# Fitting a small helical protein to a resolvase

How does a binder hold a surface that mixes greasy side chains, exposed backbone and scattered charges? Nonpolar groups need covering, while any polar group stripped of water needs a new partner. That is the problem posed by our target, a resolvase from Bacillota, or possibly one domain of it. Every structure and outcome here is computed, and none comes from an experiment.

Target sequence: MTTEELYELQEDGNLGYACVYKKGDNGIHTDYMFPMTAENIANFIGKNAYTADKIIMTDMCDRLICESIYGGFIMTCPNQKLCRDIIPHLAPIQQGEKEPKDFPVATREEMEALWHSEEEAVMQAEFRML

Starting binder, 93 residues: GEVDYEAVAEEVAEAYEEVKEEMEELLEEGELDAEYSAVPKVYAQSLFNQLSREIFERKPGSEERMAAANEALLKAKSAEEVGEIVLDYLESQ

Folding the sequences together gives this model.
């Protein structure tokens, strides 16, 4: 993704992590970042659950939102509105009635590289002011 | 310790039926369409996965049976089928 696209991804203020553990050797995983809306979560699970051992989704504070394990969905907090809202989006995809939609997804590495470059720019500005 | 597999399967089947009744009420109020008819199946799947994780230690080779159970739950047409799928899985462990 471009720097502009990464900034746009953060505008909604609901960014979180999706940690995908691929089938095979333990410990190999890829971390993705996107706004944790019910539709985004459902589309991500719909695209990835069948090729992964598990997917773990959290907010920015590492609070667990939901999981996909062996193609099965698990709601961590079933009484929360978000958890209830995911299922209506996910169920038609799992039934084969809808294809999962594409949406903007960053890797964790891309987003952290952006944050690192911002931190360097701030430190350089502060140093010049001394 | 000892887990009553029939009670667990009944709990999942009851959750399926309760969610189904709730969805039918919302449909009657005009708030749903046919796409929401699968919601009870996914709720049952979620409860099944949560209870299975609590009951069993993860073991090599269980992945295929759990994936098959998860797929079967998405095709279930009644609370009775949900209970049968869950019980068959639990007894196979």

At the outset, the binder's helix 2 lies against target residues G72 to M75 and a helical patch that includes I87 and A91. Its helix 3 meets target Y70, G72, Q94 and Q95. Each mutation is made in the binder and judged against the template, the best design so far.

## The loop before helix 2 and the middle of helix 3

Q: What does E35->A do in the binder's loop?

A: The design is less likely to bind, by the model. E35 only grazes target P92 and E97, yet with alanine no reliable pose emerges. Such faint contacts do not explain the loss.

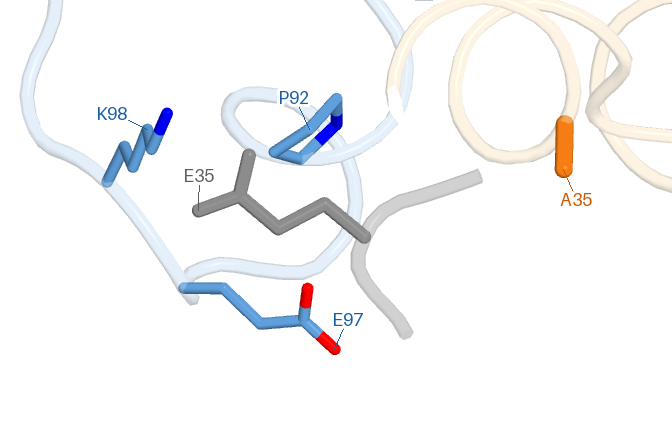
E35->A, overlaid on the template's pose near target P92, E97 and K98, with the old side chain gray, the new one orange and target residues blue. Dashes in these pictures mark polar contacts in a single prediction; a bond that most other predictions lack is treated as absent in the text.

Q: And E35->D, which shortens the side chain but keeps its charge?

A: Predicted affinity is about the same. Aspartate sits near the like charge of target E97 at no evident net cost. Both acids serve here, and the template keeps E35.

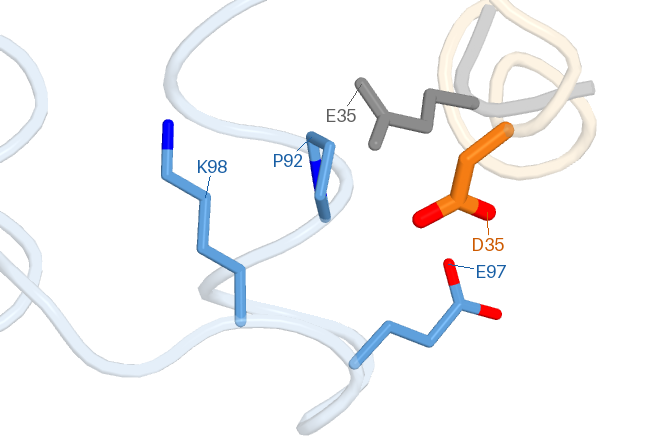
E35->D beside target P92, E97 and K98.

Q: How does N70->T fare in helix 3?

A: The calculation disfavors it. Binder N70 hydrogen-bonds to the backbone of target Y70 and rests against target G72. The threonine design has no dependable pose, perhaps because its shorter, branched side chain cannot reach that backbone.

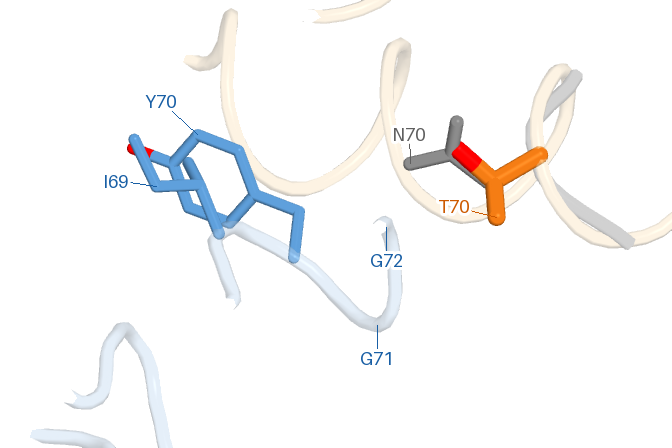
N70->T, overlaid on the template's pose near target I69 to G72.

## Along helix 2

Q: What happens with N49->M, an amide exchanged for a flexible nonpolar chain?

A: The prediction hardly moves. Binder N49 touches target G72 and I74 and hydrogen-bonds to the backbone of target F73. Methionine gives up that bond but keeps the packing and adds target I69, while binder S46 picks up a bond to the F73 backbone. These changes plausibly cancel, and N49 stays.

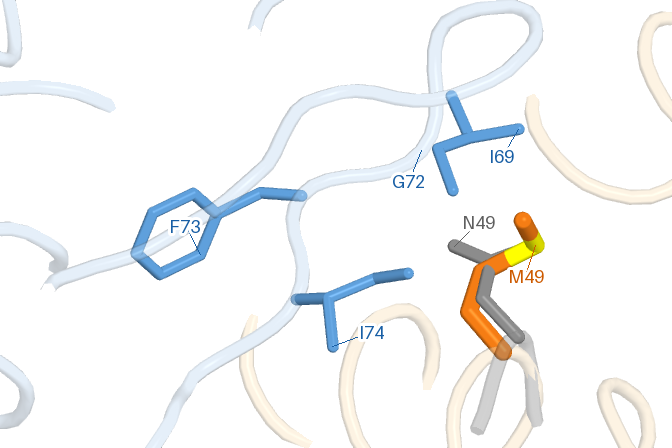
N49->M among target I69, G72, F73 and I74.

Q: Near the start of this helix, what does A38->D do?

A: It is predicted to bind more weakly. Binder A38 nestles against target A91 and Q95, and with aspartate the model cannot place the binder with confidence. A carboxylate in that close spot would probably lose water without gaining a positive partner.

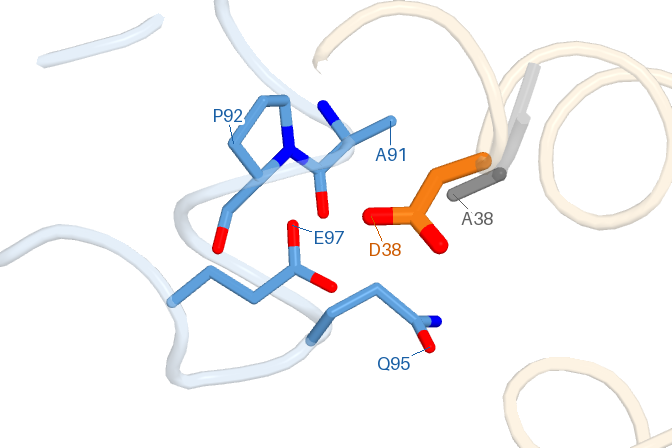
A38->D, overlaid on the template's pose near target A91, P92, Q95 and E97.

Q: Back at position 49, what about N49->F?

A: Predicted affinity is lower, and the pose is uncertain. Phenylalanine cannot make asparagine's bond to the target F73 backbone, but neither can the tolerated methionine. Shape is the likelier cause: a rigid ring may not fit against target G72 and I74 where a flexible chain does.

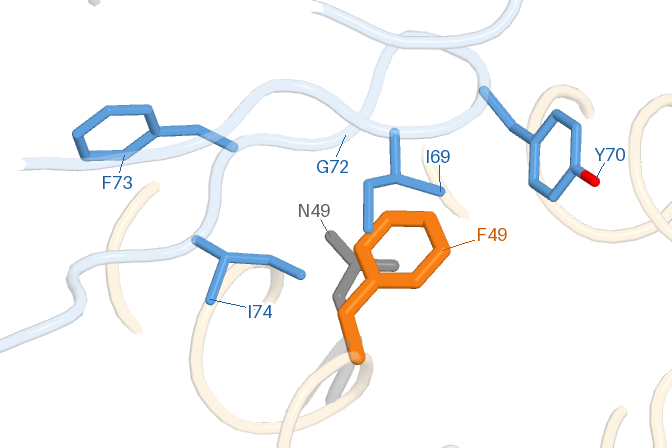
N49->F, overlaid on the template's pose near target I69, G72, F73 and I74.

Q: What does the same ring do one turn earlier, in S46->F?

A: The design is about as likely to bind, by the model. Serine touches target F73 and bonds to the backbone of target M75, whereas phenylalanine leans on target I74 and C83, and the binder shifts. Binder Q45 loses its bond to the target F73 backbone, and binder N49 gains one to that of target I74. One arrangement seems to substitute for another, and S46 is retained.

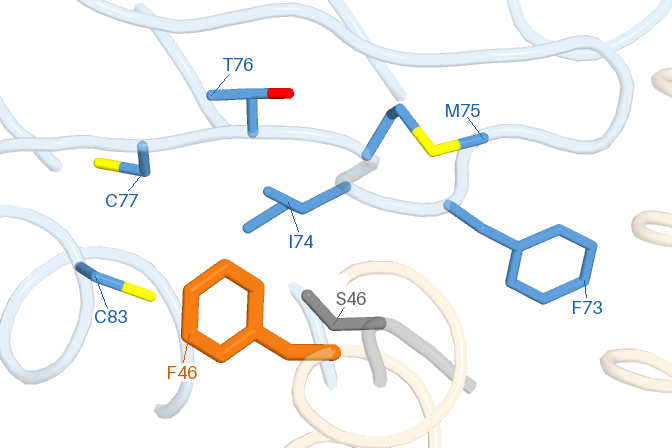
S46->F beside target F73 to C77 and C83.

## Helix 3 and the loop

Q: What comes of A67->R in helix 3?

A: This design is predicted to bind more tightly. Alanine scarcely reaches target Y70. Arginine lies against that ring, forms a salt bridge with target D53 and hydrogen-bonds to the backbone of target A52. Its length and polar tip appear to outweigh binder N49's lost contacts with target G72 and F73. The design becomes the template.

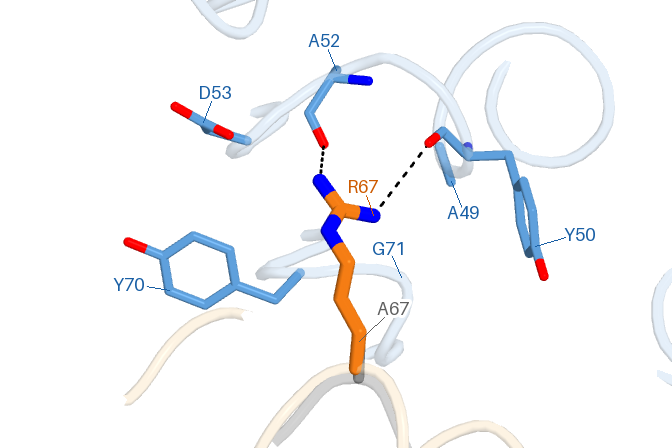
A67->R near target A52, D53 and Y70.

Q: What if R67->Q then removes the charge?

A: The calculation has no real preference. Glutamine loses the salt bridge and backbone bond but packs against target Y50 and Y70. Elsewhere, binder Y36 gains a hydrogen bond to target D85, while binder A38 and V42 lose touch with target A91. The salt bridge therefore looks replaceable, although the template keeps R67.

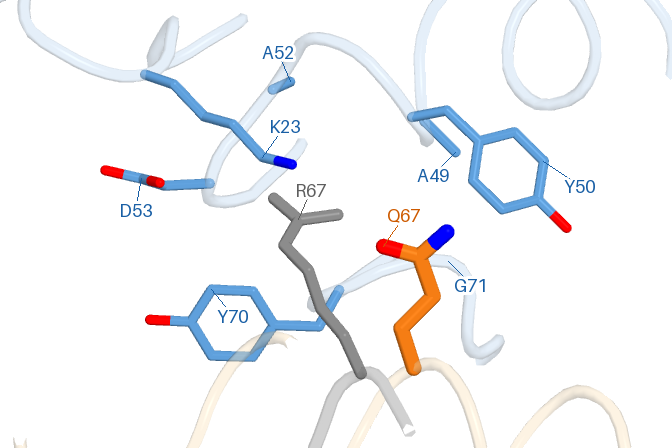
R67->Q near target Y50, A52, D53 and Y70.

Q: In the loop, how does Y36->L fare?

A: Predicted affinity is higher, and L36 joins the template. Tyrosine rests on target P88, while leucine makes no lasting contact with the target. The contacts do not account for this gain. An effect on the loop's own conformation is only a guess.

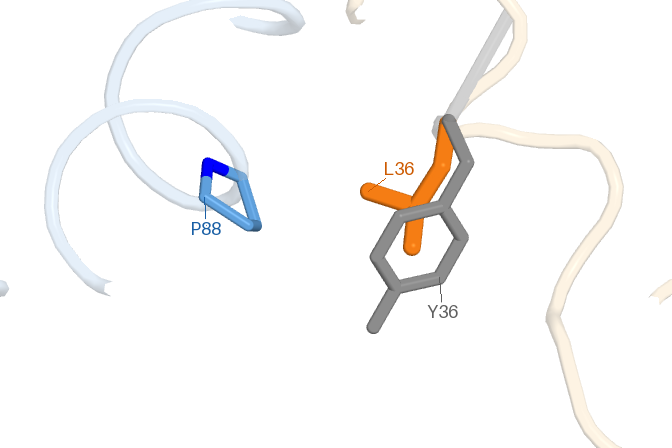
Y36->L near target P88.

Q: What follows from reversing a charge with R67->D?

A: The design is far less likely to bind, by the model, and has no trustworthy pose. Arginine pairs with target D53 and bonds to the target A52 backbone, despite the nearby positive charge of target K23. Since neutral glutamine is tolerated, losing those bonds is probably not the whole explanation. Aspartate is short for packing on target Y70 and may be repelled by D53.

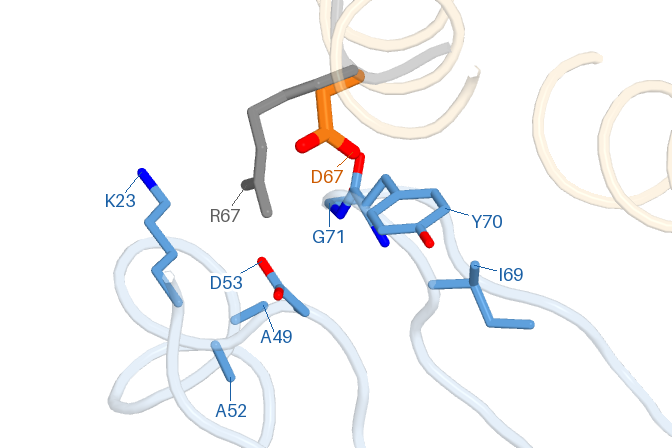
R67->D, overlaid on the template's pose near target K23, A52, D53 and Y70.

Q: Further along helix 3, what does L74->F do?

A: It is strongly disfavored by the calculation. Yet both residues pack against target Q94 and hydrogen-bond through their own backbone to target Q95. The contacts leave the drop unexplained, though the larger ring might strain the local fit.

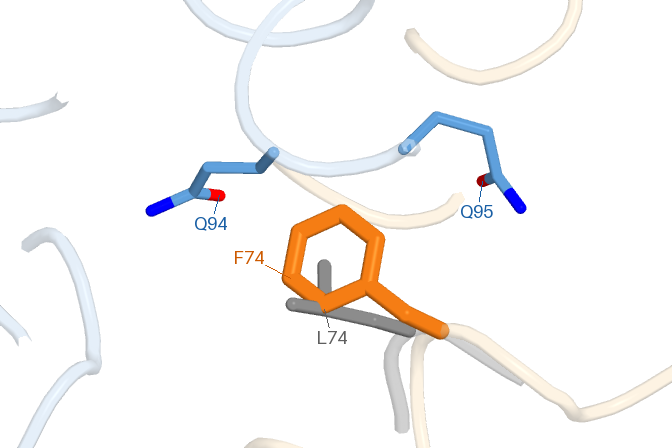
L74->F beside target Q94 and Q95.

## Where helices 2 and 3 face the target

Q: What happens when A38->M adds uncharged bulk to helix 2?

A: Binding is predicted to be weaker. Methionine still touches target A91 and Q95, but binder V42 loses target A91, binder S46 stops packing on target F73, and binder L74 loses its bond to target Q95. New contacts with target I69 and A49 apparently do not compensate. Taken with aspartate, this suggests there is little room for more than alanine.

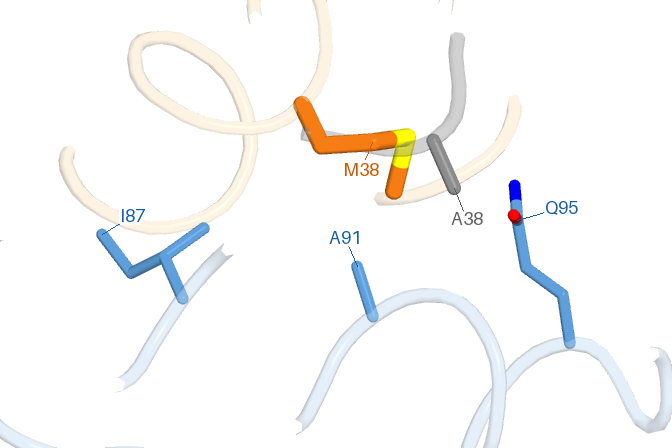
A38->M near target I87, A91 and Q95.

Q: One turn along, what about V42->T, a methyl exchanged for a hydroxyl?

A: The calculation favors it. Valine packs against target F73, I87 and A91. Threonine keeps the last two and hydrogen-bonds to target Q94, which binder Q45 now does as well. A side chain of nearly the same shape seems to serve both the nonpolar patch and its polar neighbor. T42 is carried forward.

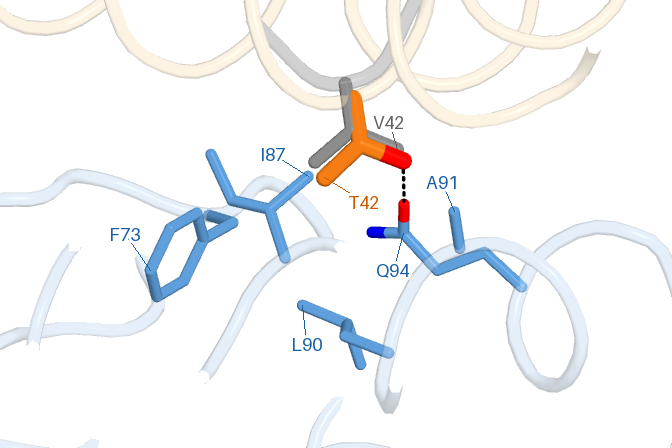
V42->T among target F73, I87, L90, A91 and Q94.

Q: With T42 in place, how does R67->D behave?

A: Predicted affinity is again much lower, with no reliable pose. The mutation removes an arginine that packs on target K23 and Y70, bonds to the target A52 backbone and pairs with target D53. A short acid near D53 seems just as unsuitable in this template.

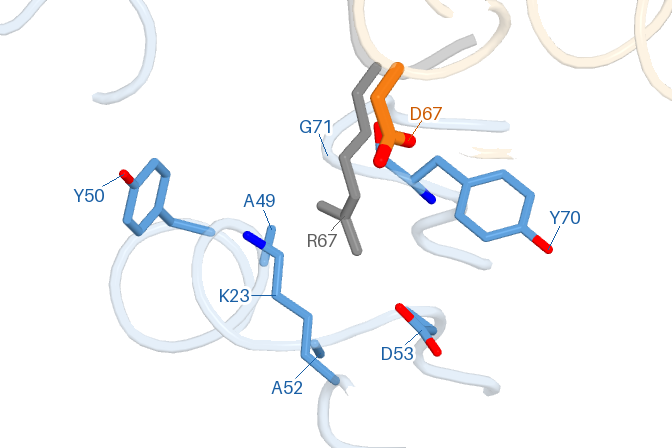
R67->D, overlaid on the T42 template's pose near target K23, A52, D53 and Y70.

Q: Next door in helix 3, what does M66->V change?

A: Predicted binding is essentially unchanged. Both side chains touch target Y70, so a smaller nonpolar group appears sufficient. The template keeps M66.

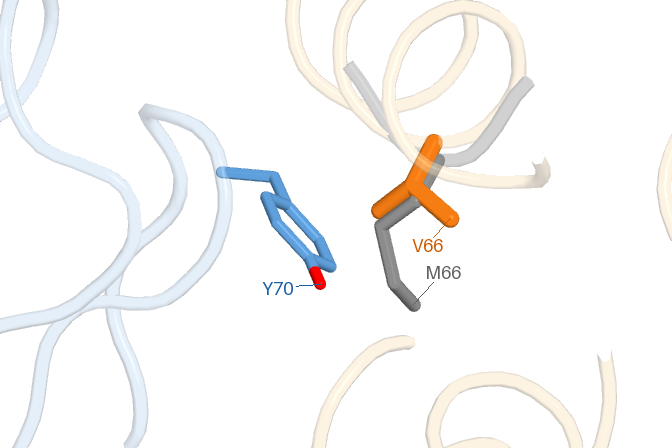
M66->V against target Y70.

Q: What happens when T42->G removes a side chain from helix 2?

A: The design is predicted to bind far more weakly. Glycine only brushes target I87, giving up threonine's packing on target I87 and A91 and its bond to target Q94. Binder N70 also loses a bond to the target I69 backbone. Valine and threonine both fill this space, whereas glycine probably leaves a gap and may loosen the helix.

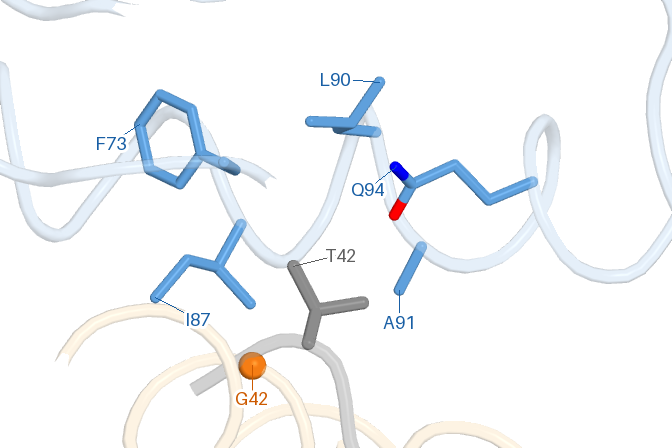
T42->G near target F73, I87, L90, A91 and Q94.

## The whole interface

The best design carries Y36->L+V42->T+A67->R. It is far more likely to bind than the starting design, by the model, and its interface is predicted with confidence.

Final sequence: GEVDYEAVAEEVAEAYEEVKEEMEELLEEGELDAELSAVPKTYAQSLFNQLSREIFERKPGSEERMRAANEALLKAKSAEEVGEIVLDYLESQ

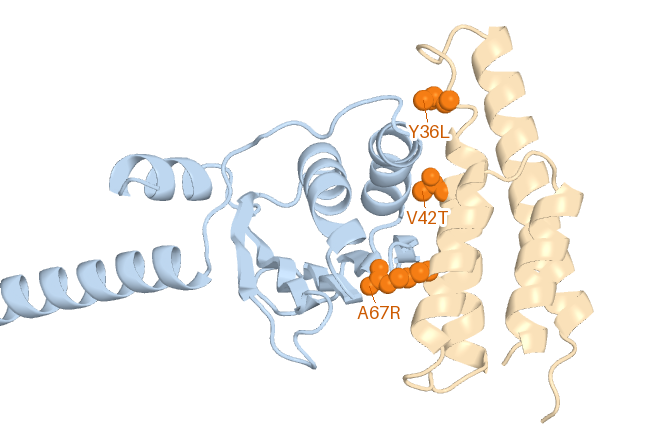
The final complex, with the target pale blue, the binder pale orange and the side chains that differ from the start as orange spheres.

So what does this target want? On binder helix 2, the predictions favor a small alanine at 38 against target A91 and Q95, and threonine at 42 to cover target I87 and A91 while bonding to Q94. Binder V39 and Y43 add packing on target I87, and binder R53 pairs with target E67, although these three are untested. Binder Q45, S46, N49 and Q50 bond to the target backbone at F73 and M75, with methionine tolerated at 49 and phenylalanine at 46.

On binder helix 3, the predictions favor a long polar side chain at 67, arginine or glutamine, beside target Y70 and D53. They also favor asparagine at 70 for the target's backbone and leucine at 74 against target Q94, while 66 accepts methionine or valine. In the binder's loop, they prefer an acid at 35 and leucine at 36, for reasons the contacts do not reveal.

The calculation counsels against aspartate or methionine at binder position 38, phenylalanine at 49, threonine at 70 and alanine at 35. Its largest penalties fall on glycine at 42, aspartate at 67 and phenylalanine at 74.